Researcher: A tryptophan at the very start of the target's chain borders the site, beside a stretch of beta strands. The target is a glutathione-specific gamma-glutamylcyclotransferase from Pseudomonadota, and the binder is a 64-residue minibinder.

Target sequence: MWNPGFAVRETEAARLHGFHRAFCIYSEHYRGTPQKPGLILGLLAGGSCRGLAHRLPVKGYDAVRRYLWRREIENDGVYVEEVRPIHLADGRTVAALVYLADRAHRQFAGKLPLAKALKLVRQGSGATGSNIEYVRNTLAHLRELGLRDKNLGELARKAGV

Starting binder: MPPPAPPEVLRELLRVSDELARELRRRGPEVIVYVAVEFASEDDISEAEAREVIASMRRLLAER

Here is the predicted structure of the unmutated complex.
Amino acid sequence: MWNPGFAVRETEAARLHGFHRAFCIYSEHYRGTPQKPGLILGLLAGGSCRGLAHRLPVKGYDAVRRYLWRREIENDGVYVEEVRPIHLADGRTVAALVYLADRAHRQFAGKLPLAKALKLVRQGSGATGSNIEYVRNTLAHLRELGLRDKNLGELARKAGV
Amino acid sequence: MPPPAPPEVLRELLRVSDELARELRRRGPEVIVYVAVEFASEDDISEAEAREVIASMRRLLAER
Repeated sequence: MWNPGFAVRETEAARLHGFHRAFCIYSEHYRGTPQKPGLILGLLAGGSCRGLAHRLPVKGYDAVRRYLWRREIENDGVYVEEVRPIHLADGRTVAALVYLADRAHRQFAGKLPLAKALKLVRQGSGATGSNIEYVRNTLAHLRELGLRDKNLGELARKAGV
Repeated sequence: MPPPAPPEVLRELLRVSDELARELRRRGPEVIVYVAVEFASEDDISEAEAREVIASMRRLLAER
């Protein structure tokens, strides 16, 4: 989740077309173990999604990018950074850094059938807690932002969250 | 409820988005002013909305 140690000039609602959020990455350390992996979220090609766009400061751009790189990419390397167009609520199309699931990574699960995803989410527990807790916290955070993800909500409901 | 975009419009949307992404990466970091996070998947995009987004991206491509 976005929690920077630096000032953000503005935050705007945004759409990223051509991608959707799915449980598509095995978690082998933080929300699971190598023996009993969990699942975590990533962006995959297909569909559309809504999110937040944070404007990067003119000063400190490199520091912010190093922070994002450390947070998103260094953790097992399961994400890749790309520049993609996003569409702001005010009608502008702008260039943004986005972090996609790395389809070439050994922990890339792809889009699993719901039953298999539920098994992994129910079993996963790792260094940062249970996979169930991860799902619960993600839903709570999206709700605070006024965002709704029908597929994540369905998985959470069936998992007892 | 507006009808969802047909498959050929969705394919065009993705193709034009990929083309614009390559162009934005070629232009370099001076044009990258946002980071986008905290995503939630959406239901289907309407045809009207998809065509508007495609047109917006094509205008940016034409401005090279």

Modeller: Every structure and binding effect here is computed from predictions of the interface, not measured. The binder's first helix lies against target Arg84 and Pro85. A strand then pairs with the target's backbone, followed by a loop and a second helix.

Researcher: My claim is that mutating binder leucine 24 to phenylalanine makes a better binder. Do you agree?

Modeller: I agree, it is predicted to bind far better. In the first helix, the ring keeps leucine's contacts with target Pro85 and Ala95 and adds Val94, probably covering that nonpolar patch more fully. Elsewhere, binder Pro29 meets target Tyr61, while binder Arg25 loses a salt bridge. This becomes the working design.

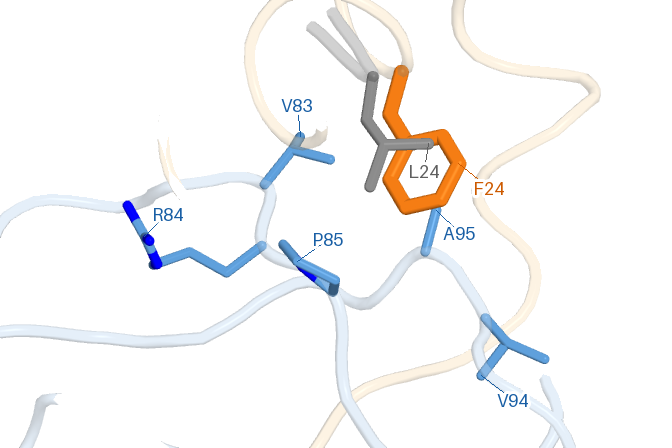
Leucine 24 (gray) to phenylalanine (orange), with target residues including Pro85, Val94 and Ala95 in blue. Only one of the repeated predictions is pictured each time, with dashes for its possible hydrogen bonds; the discussion ignores those that don't recur across predictions.

Researcher: Would serine 17 to tryptophan help or hurt?

Modeller: It hurts predicted binding badly. This first-helix serine hydrogen-bonds to target Arg84. Tryptophan trades that bond for contact with target Leu16, His17, Pro85 and Ile86, and binder Met57 leaves target His87. The bulk may disturb how both helices sit.

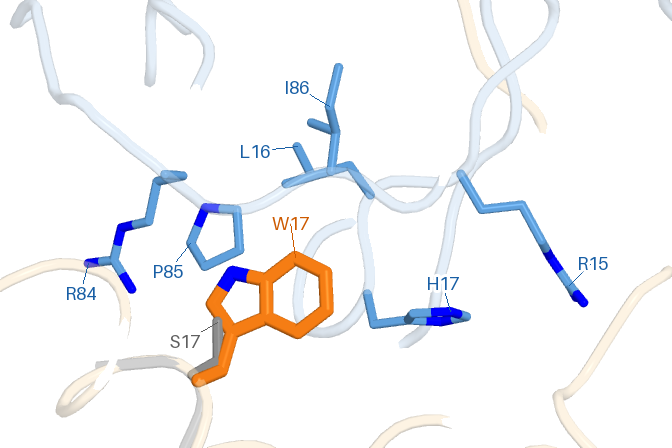
Serine 17 to tryptophan, near target His17, Arg84 and Pro85.

Researcher: Evaluate the effect of tyrosine 34 to lysine.

Modeller: Predicted affinity falls sharply. From the binder's strand, tyrosine lies against target residues including Ala53, Leu88 and Val94 and hydrogen-bonds to Glu10 and Arg92. The candidate cannot be placed reliably, but a charge plausibly suits that largely nonpolar pocket poorly.

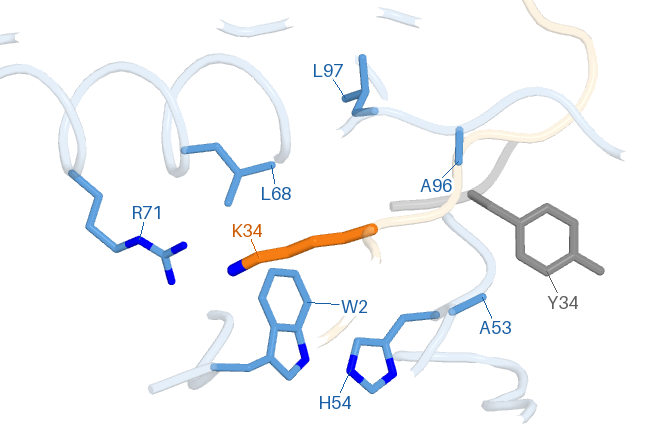
Tyrosine 34 to lysine, laid onto the earlier pose near target Ala53, His54 and Leu97.

Researcher: With leucine 20 to asparagine and alanine 40 to lysine, is binding more or less avid?

Modeller: Far less avid, as modelled. Binder Leu20 rests on target Pro85, and binder Ala40, in the loop, sits against target Leu142 and Asp149. No dependable pose emerges, so lost packing, crowding or both could be responsible.

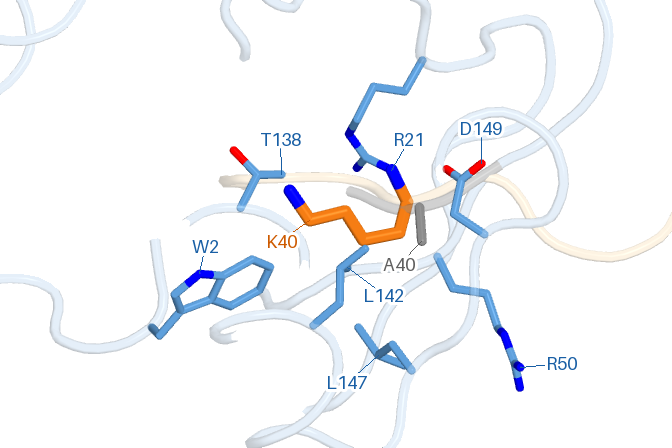
Alanine 40 to lysine, near target Arg50, Leu142 and Asp149.

Researcher: Suppose I say glutamate 42 to tryptophan improves on the working design.

Modeller: I disagree; it is predicted to bind worse. This loop glutamate forms salt bridges with target Arg15 and Arg50 and hydrogen bonds with Ser48. Tryptophan instead touches target His20, Gly46 and Gly47, apparently a poor exchange for complementary charge.

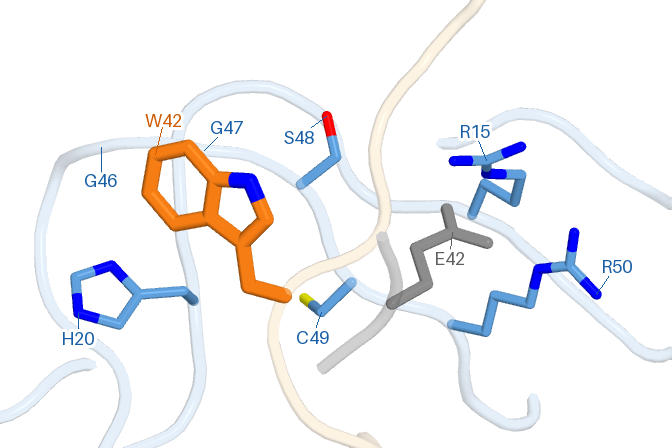
Glutamate 42 to tryptophan, near target Arg15, His20 and Arg50.

Researcher: Do alanine 21 to leucine and alanine 36 to valine help or hurt?

Modeller: They hurt greatly in the prediction. The binder's helical Ala21 touches target Arg84, and its strand Ala36 touches target Ile86. Larger side chains may not fit, but the candidate's placement is uncertain and neither mutation is isolated.

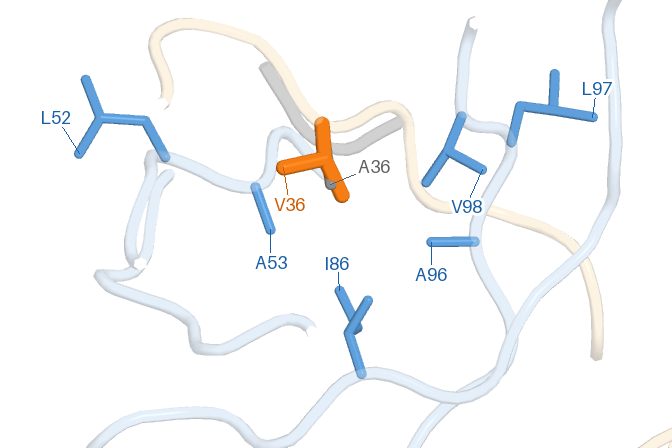
Alanine 36 to valine, near target Ile86 and Leu97.

Researcher: What does phenylalanine 39 to alanine do to affinity?

Modeller: Computed affinity drops steeply. From the loop, the ring reaches target Leu16, Leu43, Cys49, Arg50 and Gly51. Alanine retains only Gly51 and a backbone bond to target Arg21, probably leaving a cavity. Neighbouring binder Glu38 also loses contacts.

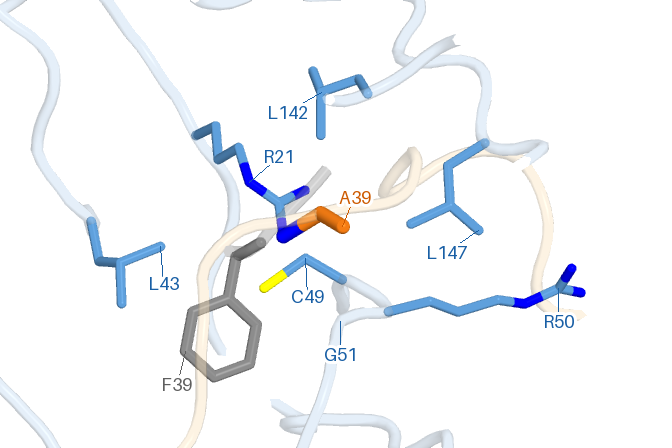
Phenylalanine 39 to alanine, near target Leu43, Cys49 and Gly51.

Researcher: Does the valine 31 to alanine candidate bind more or less avidly?

Modeller: About equally, by prediction. Either side chain, in the loop before the strand, only grazes target Ala95, so there seems little to lose. The working design keeps valine.

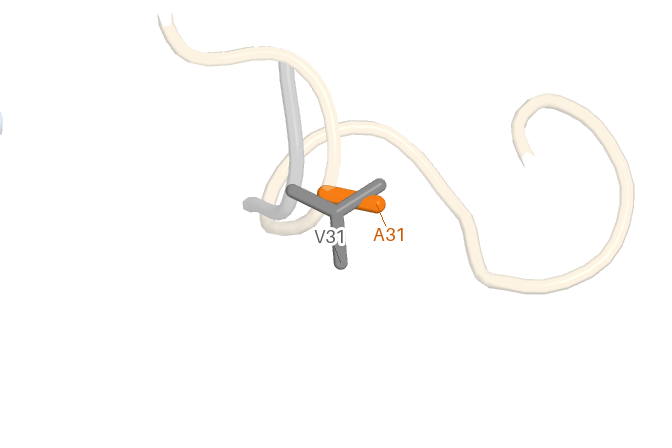
Valine 31 to alanine, with no target residue close enough to draw.

Researcher: Leucine 60 to valine gives a better binder. Agree or disagree?

Modeller: Agree, predicted binding improves, and the mutation is kept. Both residues touch target Thr93 from the second helix. Binder Glu49 gains a salt bridge to target Arg15, but that also appears in losing candidates, so the contacts don't clearly explain the gain.

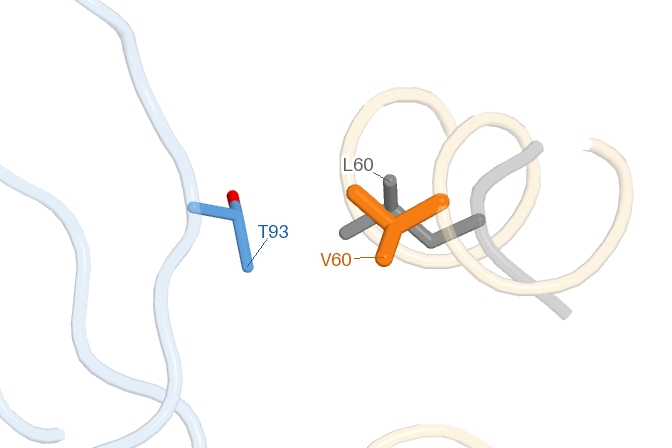
Leucine 60 to valine, beside target Thr93.

Researcher: Would phenylalanine 24 to alanine with aspartate 43 to leucine help or hurt?

Modeller: They are predicted to hurt a great deal. Alanine largely vacates the patch at target Pro85, Val94 and Ala95, and the first helix loses hydrogen bonds to target Val83 and Arg84. In the loop, leucine gives up aspartate's salt bridge to target Lys150. Either mutation could contribute.

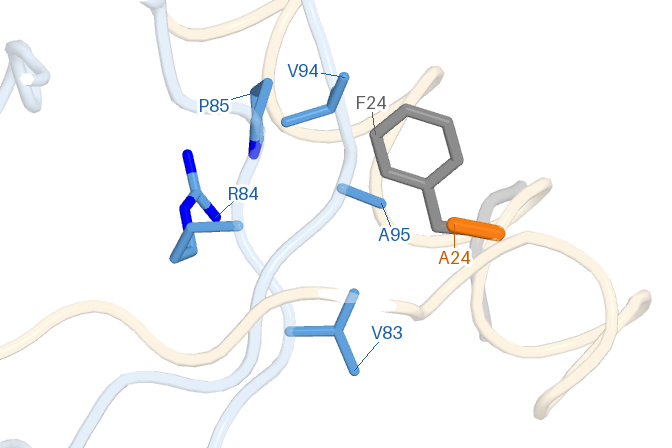
Phenylalanine 24 to alanine, near target Pro85, Val94 and Ala95.

Researcher: Evaluate isoleucine 32 to tryptophan together with serine 41 to tyrosine.

Modeller: Expected affinity is much lower. These sit in the loops flanking the strand. Tryptophan loses isoleucine's packing against target Val83 and Leu97. Tyrosine reaches target His20 and Asn151 but forfeits serine's hydrogen bond to the Arg21 backbone. Both may be too large, though their effects can't be separated.

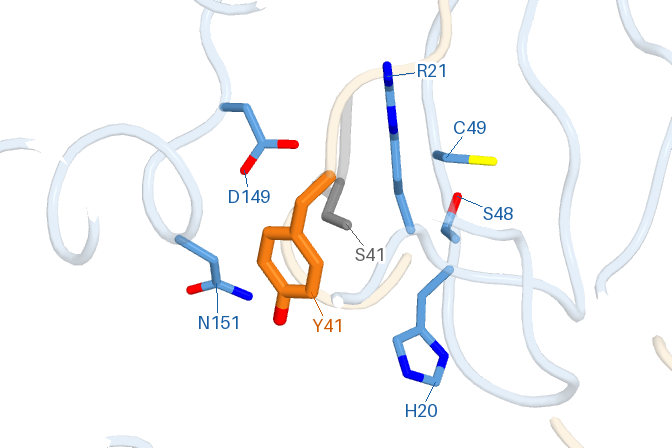
Serine 41 to tyrosine, near target His20, Arg21 and Asn151.

Researcher: Is binding tighter or weaker with leucine 13 to aspartate and tyrosine 34 to histidine?

Modeller: Far weaker, as predicted. Aspartate puts a charge where the first helix leans on target His17, and histidine is shorter and more polar than the strand's tyrosine. Without a trustworthy pose, these remain only possible causes.

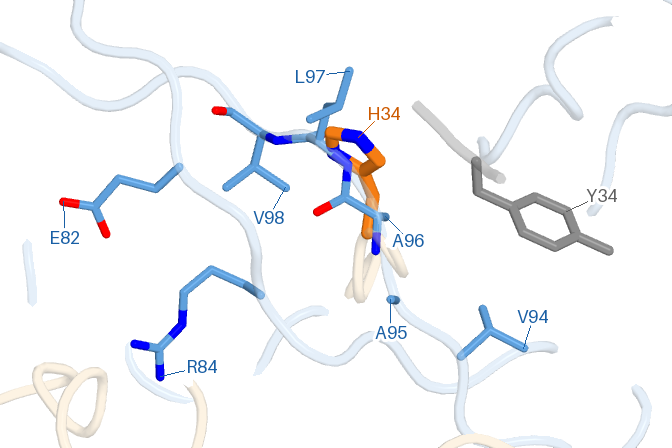
Tyrosine 34 to histidine, laid onto the earlier pose near target Val94, Ala96 and Leu97.

Researcher: I claim tyrosine 34 to leucine beats the working design.

Modeller: I disagree; modelled binding is far worse. Leucine keeps much of the packing and the backbone pairing with target Leu97, but loses the hydrogen bond to target Arg92 and contact with Ala96. Taken with lysine and histidine, this suggests the pocket favors a long aromatic side chain with a polar tip.

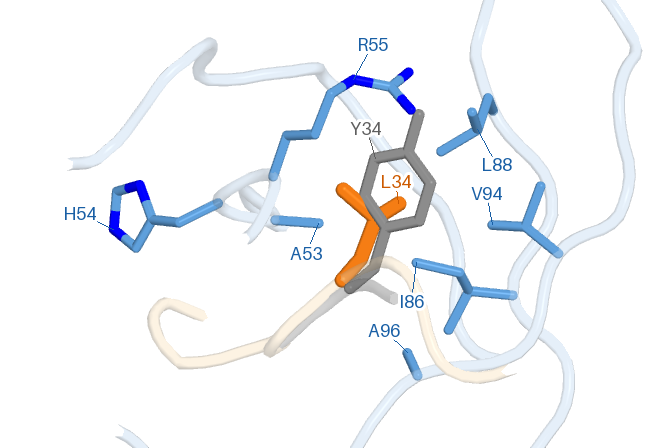
Tyrosine 34 to leucine, near target Ala53, Leu88 and Val94.

Researcher: Does phenylalanine 24 to leucine help or hurt?

Modeller: It hurts predicted binding. Restoring leucine preserves contact with target Pro85 and Ala95 but loses Val94, supporting the inference that the ring's reach matters. Phenylalanine stays.

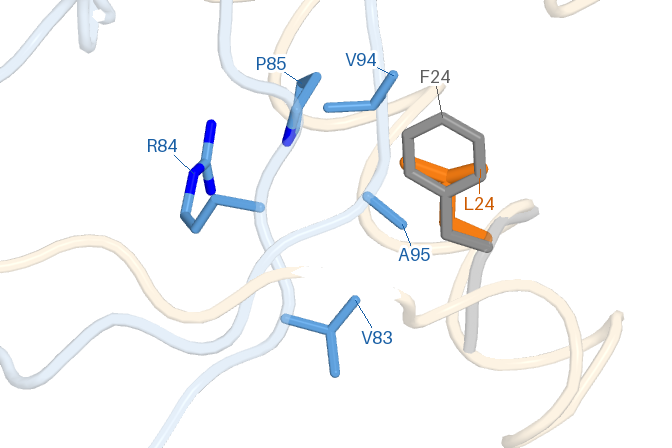
Phenylalanine 24 to leucine, near target Pro85, Val94 and Ala95.

Researcher: How do aspartate 43 to proline and isoleucine 45 to proline affect affinity?

Modeller: Predicted affinity rises, and both join the working design. Salt bridges from binder Asp43 to target Lys150 and from binder Glu49 to target Arg15 disappear. However, binder Pro45 keeps the contact with target His17, and binder Asp44 now touches target Gly47 and hydrogen-bonds to Ser48. The prolines may stiffen the loop in a useful shape, though neither earns the credit alone.

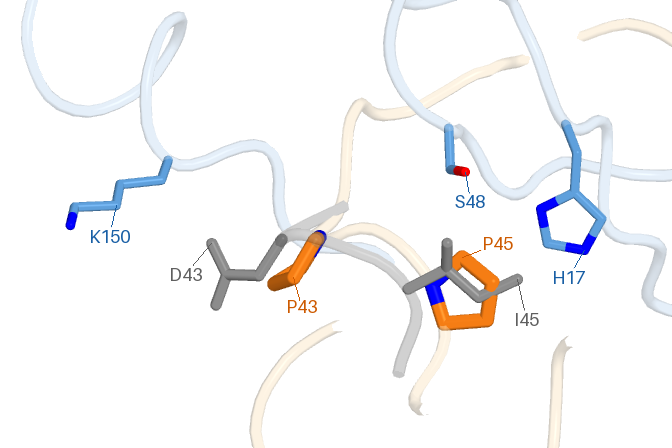
Aspartate 43 and isoleucine 45 to proline, near target His17, Ser48 and Lys150.

Researcher: With valine 33 to arginine and glutamate 42 to aspartate, is binding more or less avid?

Modeller: About equally avid in the prediction, so neither is kept. Just before the strand, arginine adds hydrogen bonds to the target's backbone but brings a like charge near target Arg55, which valine rests against. Aspartate keeps the salt bridge to target Arg15 and adds one to Arg50. Gains and losses may cancel.

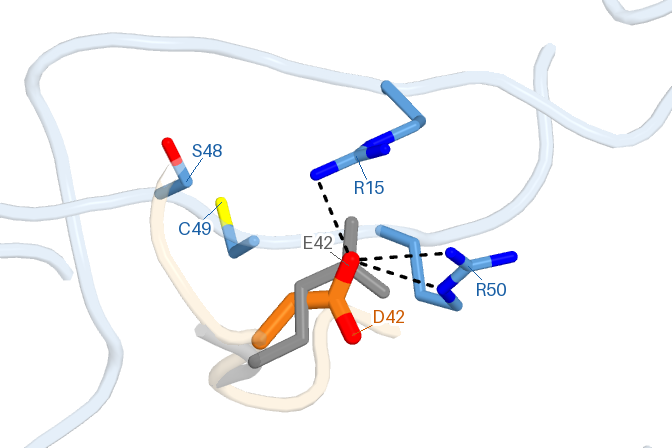
Glutamate 42 to aspartate, near target Arg15, Ser48 and Arg50.

Researcher: Which design comes out best overall?

Modeller: The one carrying Phe24, Pro43, Pro45 and Val60. It is predicted to bind far better than the start, with a confidently modelled interface.

Its sequence: MPPPAPPEVLRELLRVSDELAREFRRRGPEVIVYVAVEFASEPDPSEAEAREVIASMRRVLAER

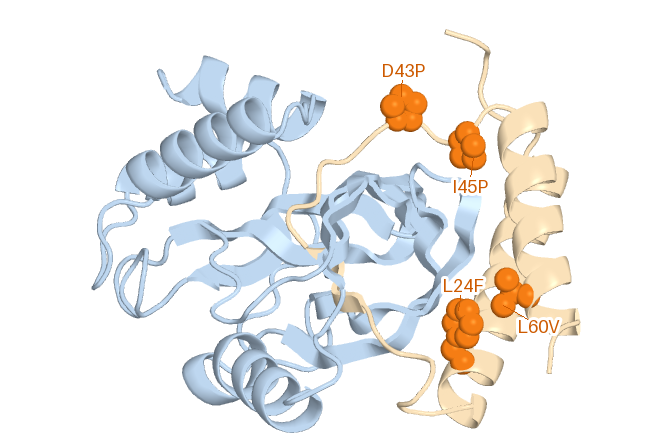
The final complex, with the target pale blue, the binder pale orange and side chains that differ from the start as orange spheres.

Researcher: What does this target want from a binder?

Modeller: The predictions favor a backbone-paired strand with tyrosine at binder position 34, flanked by phenylalanines at 24 and 39 on nonpolar surfaces. They also favor an acid at 42 facing target Arg15 and Arg50, prolines at 43 and 45 together, and valine at 60, while 31 tolerates alanine. They disfavor shrinking those aromatic anchors or placing tryptophan at 17 or 42. Paired mutations warn, less certainly, against bulk at 21, 32, 36, 40 and 41, and against polar replacements for the leucines at 13 and 20.